The target is transcription elongation factor GreAB from the PVC group, possibly a single domain of it.

Target sequence: MNKKDVHQRFLEKLSAELESLTIAVKNSIAMATDEAHRAESKYDTFSLETSYLARGQAQRVTELRFALDRLNALSVKDLTRESAIQHGSLVRLESGTGKARTLYFCPGGGGEQVDVDGEEVYIVTFASPLGKAVLGKRLGATVEIKIGHDLQMFRIVDVA

Starting minibinder: NILKKLLEALERAYLFGGSKADIRFIFYAFLKFEKIEKKNKSEEEKEIIKKIREIFEDYKKLQQ

Every structure and binding effect here comes from a prediction model, so each is a plausible guess and none is a measurement.

Step 1 makes the swap G18H in a loop of the starting binder, our initial reference, where the glycine only grazes target G110 and G111. The swap is predicted to diminish binding sharply. H18 rests against target G111 and hydrogen bonds to its backbone, but binder F16 loses its backbone hydrogen bond to target T125. The loop may need glycine's small size or conformational freedom to keep F16 aligned.

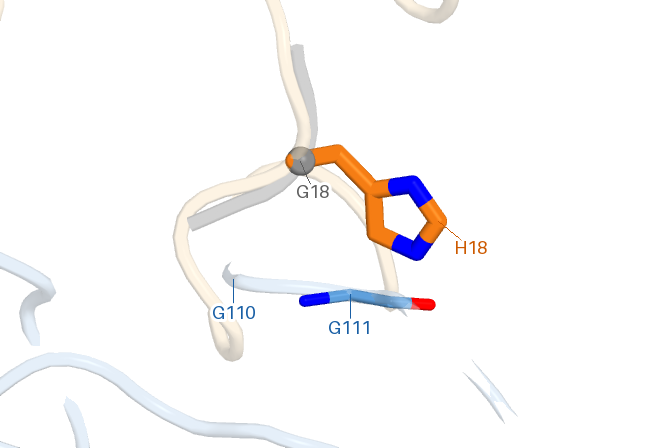
G18H near target G110 and G111, with the old side chain in gray, the new one in orange and target residues in blue. Dashes in these pictures mark polar contacts in a single prediction; some don't hold up in repeat predictions, and the text doesn't count them.

Step 2 combines E11D, F16L and G18P. In helix 1, E11 skims target I147 and Q152, while F16 nestles among target L103, G111, Y122, V124 and L130; G18 lightly touches target G110 and G111. The design comes out far behind in the prediction, with no reliable bound arrangement. Leucine may underfill the aromatic site and proline may distort the loop, but their effects cannot be separated.

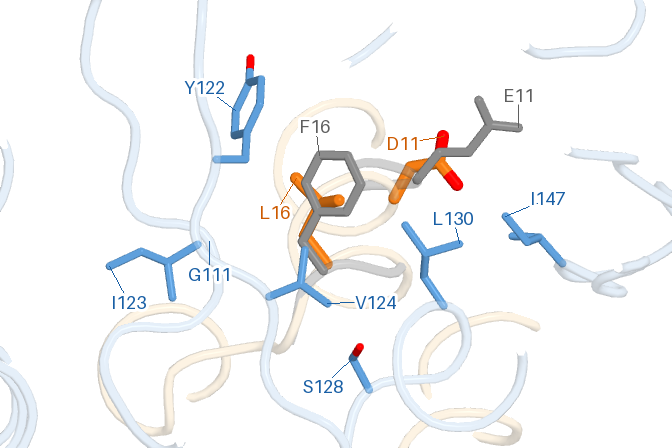
F16L and E11D, with target residues including Y122, V124, L130 and I147.

Step 3 tries R12V in helix 1, where the arginine lies against target Y122. Predicted binding is about the same, and the reference stays. Valine keeps that contact, suggesting that the tyrosine needs only some nonpolar surface from this position.

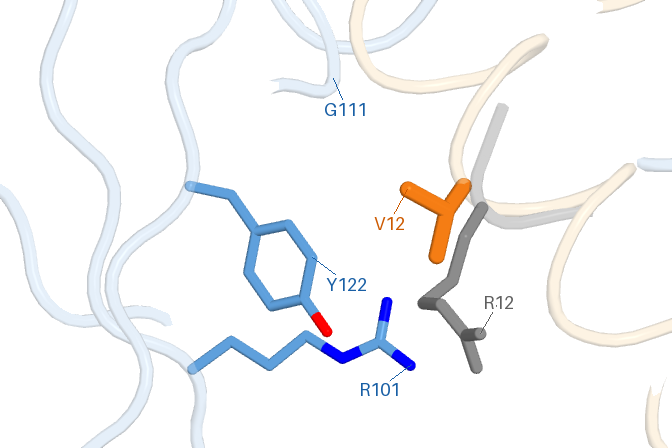
R12V with target R101, G111 and Y122.

Step 4 is R24N, at a helix 2 position with no lasting hold on the target. The design ties with the reference in silico and is set aside. Asparagine makes no lasting contact either, so there is probably little to gain or lose.

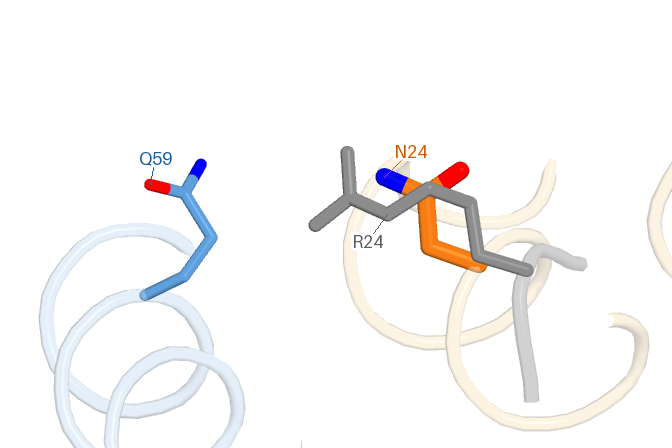
R24N near target Q59.

In step 5, K51R replaces a helix 3 lysine that forms a salt bridge with target D150. The prediction hardly moves, and lysine stays. Arginine forms the same bridge, so either positive side chain appears to serve.

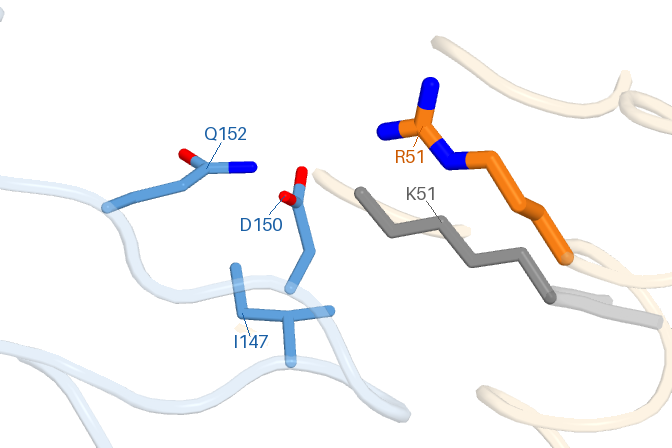
K51R with target I147, D150 and Q152.

Step 6 brings L15F, E54R and I55L. In helix 1, L15 sits against target L130, I145 and I147, and its backbone hydrogen bonds to target S128 and L130. In helix 3, E54 hydrogen bonds to target H149 and I55 leans on target I147. The variant underperforms badly in silico, and the model cannot place it with confidence. Crowding by phenylalanine or the charge reversal beside the histidine could be responsible, though no swap is isolated.

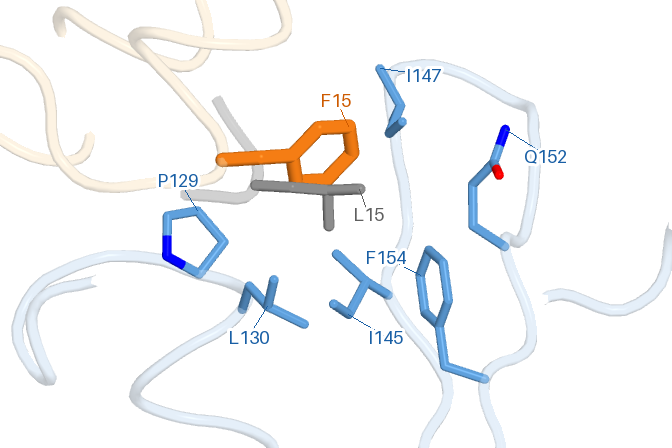
L15F with target residues including L130, I145, I147 and F154.

Step 7 joins E11N, G18P and L62I. E11 and G18 have only their glancing contacts, while L62, in helix 3, rests on target P129. Together the swaps are predicted to diminish binding greatly. N11 remains peripheral, P18 meets target S128, and I62 lets go of the target. Every design replacing G18 has fallen far behind, which casts suspicion on the proline, although the lost contact at 62 may contribute.

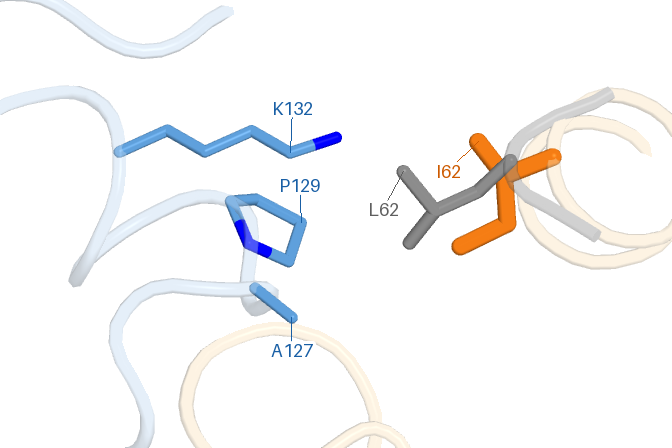
L62I with target A127, P129 and K132.

Step 8, I55V, shortens the side chain lying against target I147. It comes out level in the prediction and is not kept. Valine only brushes I147, so close packing here seems to add little.

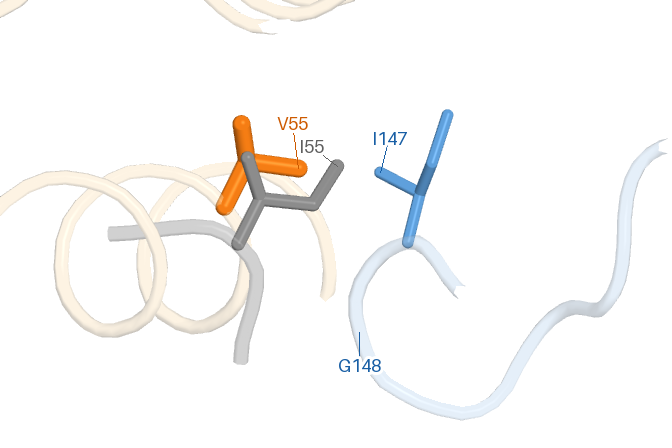
I55V with target I147 and G148.

Step 9 tests L15E, R24N and L62F, changing the leucine against target L130, I145 and I147, the unengaged arginine, and the leucine on target P129. The design comes out behind in the prediction. E15 keeps its backbone bonds and forms a salt bridge with target R101, but no longer packs against L130. F62 spreads over target A127, S128, P129 and K132, while binder K51 loses its bridge to target D150. R24N was neutral alone, and placing a charge in a hydrophobic site is a plausible cost.

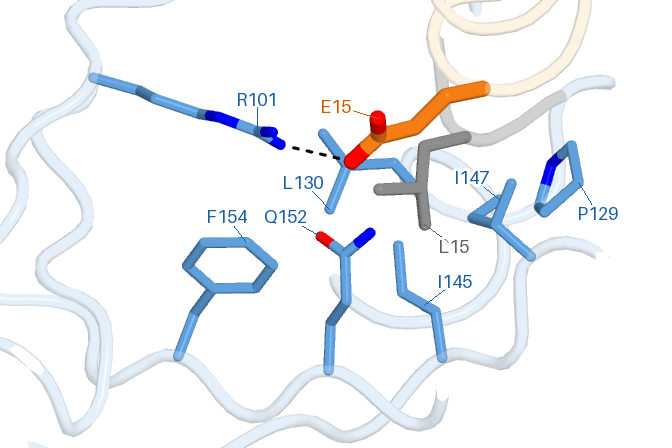
L15E with target residues including R101, L130, I145 and I147.

Step 10 introduces R12Y, G17K and R24T. R12 contacts target Y122, the loop residue G17 skirts target G110, T125 and S128, and R24 is unengaged. This variant underperforms by a wide margin in silico. Y12 leaves Y122 and hydrogen bonds to target R101, K17 makes only faint contacts, and T24 reaches target Y52. Binder F16 and D58 lose hydrogen bonds to the backbone of target T125 and G148, respectively. The T125 loss echoes step 1 and may again reflect a missing loop glycine.

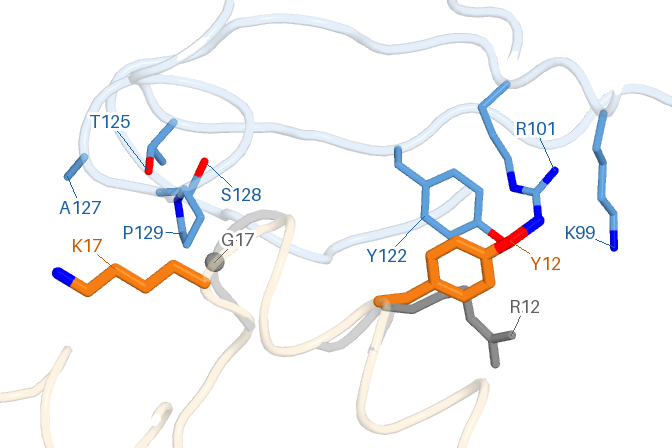
G17K and R12Y with target residues including R101, Y122, T125 and S128.

Step 11 is A13L, at a helix 1 alanine that has no persistent target contact. The swap is predicted to boost binding, and this design becomes the reference. L13 also stays off the target, though binder D22 now lies against target R60. The contacts do not clearly explain the gain; leucine may improve the binder's own packing and so help position helix 2.

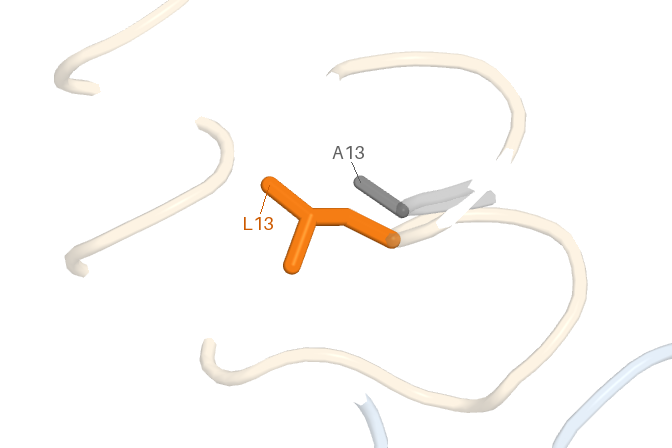
A13L, with no target residue close enough to be drawn.

Step 12 applies R24Q, E54D and L62V. R24 is unengaged, E54 hydrogen bonds to both the side chain and backbone of target H149, and L62 covers target P129. The set is predicted to diminish binding. Q24 grazes target Q59, D54 retains the histidine contact without the backbone bond, and V62 loses touch with the target. Shortening two helix 3 side chains at once may leave too little reach.

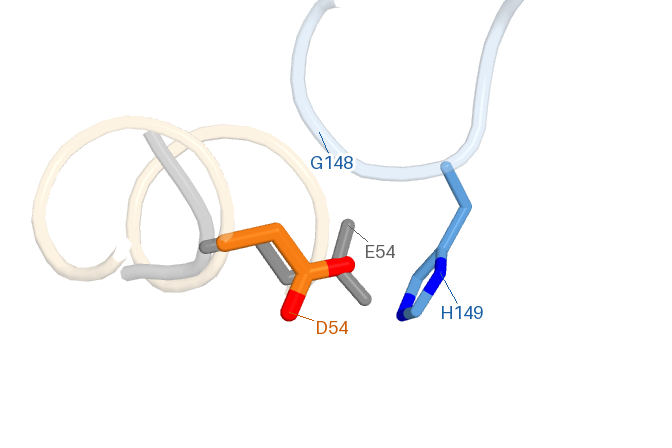
E54D with target G148 and H149.

Step 13 changes helix 2 with K20P, D22Q and Y28F. The K20 backbone hydrogen bonds to target E63, D22 forms a salt bridge with target R60 but sits near negatively charged target E112, and Y28 lies against target Y52. The design outperforms the reference in silico and replaces it, carrying all three swaps forward alongside A13L. P20 only brushes target Q59 and E63, while Q22 and F28 keep the packing against R60 and Y52. Glutamine may relieve repulsion from E112, and proline may steady the start of the helix, but the credit belongs to the set.

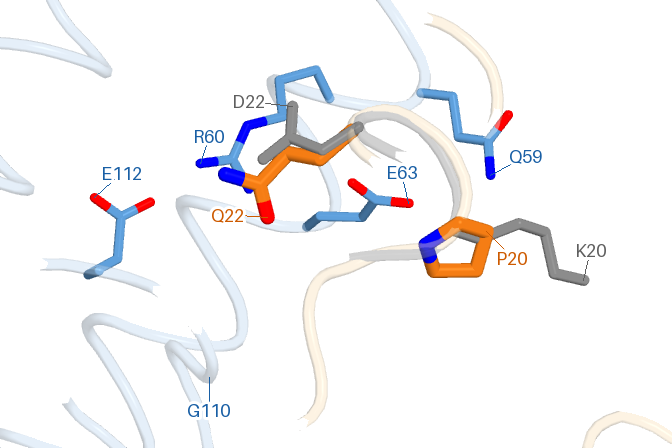
D22Q and K20P with target Q59, R60, E63, G110 and E112.

Step 14, S19A, removes the hydroxyl of a loop serine that hydrogen bonds to target R60 and E63. Predicted binding is essentially unchanged, and serine stays. Alanine loses both bonds yet still touches E63. Such polar bonds may bring little net benefit when water can substitute for them.

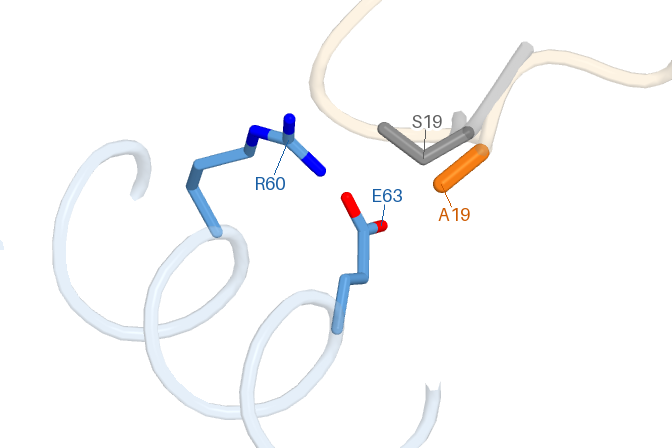
S19A with target R60 and E63.

Step 15 groups R12M, E54Q and L62Y, whose original residues contact target Y122, H149 and P129, respectively. It underperforms the reference in silico. M12 keeps Y122, and Y62 covers target P129 and K132. Q54 lies against target G148 and H149 without the former hydrogen bonds, and binder D58 loses its bond to G148. A looser hold on this target loop is one possible cause.

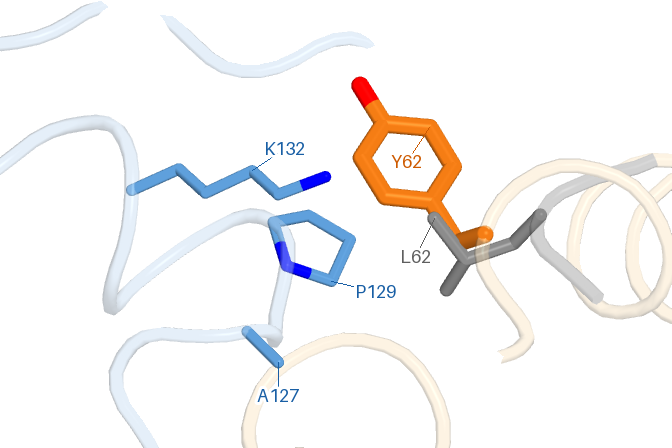
L62Y with target A127, P129 and K132.

Step 16 tries R12I, again replacing the arginine against target Y122. The design draws even in the prediction and is not adopted. Isoleucine preserves the contact, as valine did. Elsewhere binder Q22 gains a hydrogen bond to target E112, while L15 loses contact with target F154 and D58 its bond to target G148. These shifts may be minor or may cancel.

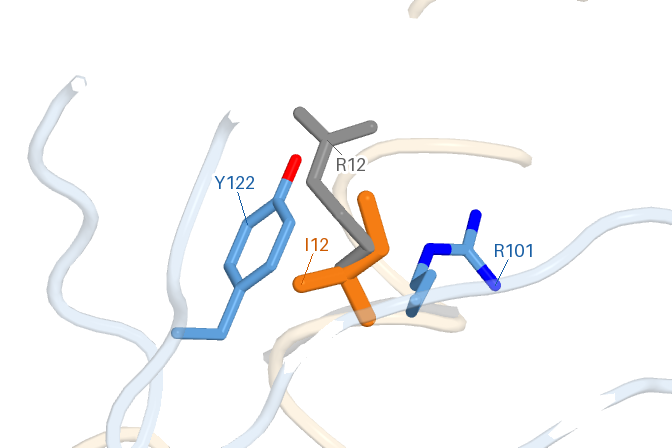
R12I with target R101 and Y122.

Step 17 is A21S in helix 2, where alanine fits against target Q59 and R60 and hydrogen bonds through its backbone to target E63. There is no clear change in silico, so alanine remains. Serine adds a hydrogen bond to E63 but gives up the Q59 contact, apparently an even trade.

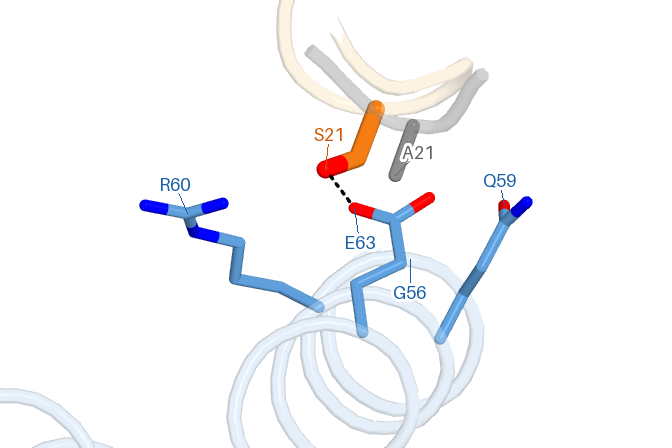
A21S with target G56, Q59, R60 and E63.

Step 18 combines R12I, D58S and L62F. R12 touches target Y122, D58 in helix 3 hydrogen bonds to the backbone of target G148, and L62 rests on target P129. The result is on a par with the reference in the prediction and is not kept. I12 holds Y122, S58 hardly reaches G148, and F62 again spans target A127, S128, P129 and K132. Binder E54 loses its bond to the backbone of target H149, while E8 gains a salt bridge with target K99. The broader packing may offset the lost bonds. Since phenylalanine is tolerated here, L15E looks the likelier liability in step 9.

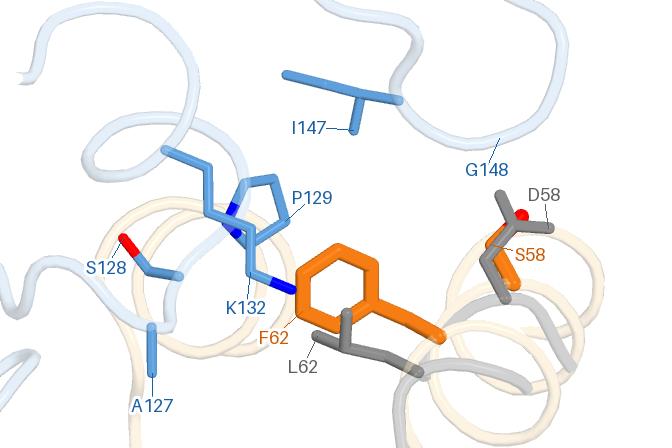
L62F and D58S with target A127, S128, P129, K132, I147 and G148.

The best design overall is the one from step 13, carrying A13L, K20P, D22Q and Y28F. It comes out ahead of the starting binder in the prediction, and its interface is modelled with confidence.

Final sequence: NILKKLLEALERLYLFGGSPAQIRFIFFAFLKFEKIEKKNKSEEEKEIIKKIREIFEDYKKLQQ

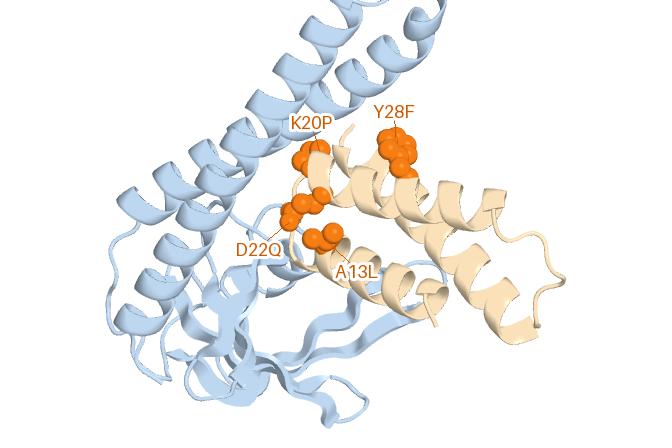
The whole final complex, with the target in pale blue, the binder in pale orange and the side chains that differ from the start as orange spheres.

For this target, the predictions favor a hydrophobic anchor: binder L15 against target L130, I145, I147 and F154, and binder F16 against target L103, Y122, V124 and L130, backed by main-chain hydrogen bonds to target T125, S128 and L130. They favor leaving both residues intact, although neither was swapped alone, and keeping the glycines that follow, with firmer evidence for G18 than for G17. Behind the interface, they prefer leucine to alanine at binder position 13.

In binder helix 2, they favor P20, Q22 and F28 as a set, placing a neutral polar side chain between target R60 and E112 and an aromatic ring against target Y52. In helix 3, the favored pattern is lysine or arginine at 51 facing target D150, glutamate at 54 facing target H149, and leucine or perhaps phenylalanine at 62 over target P129, though the evidence at 54 and 62 comes only from combined swaps. Binder positions 12, 19, 21, 24 and 55 accept the single swaps tried with little predicted effect.

The predictions argue against replacing the loop glycines and, more tentatively, against a charge at binder position 15 or shorter reach at 54 and 62. An added hydrogen bond or salt bridge is not enough to improve predicted binding, especially when the anchor around L15 and F16 is disturbed.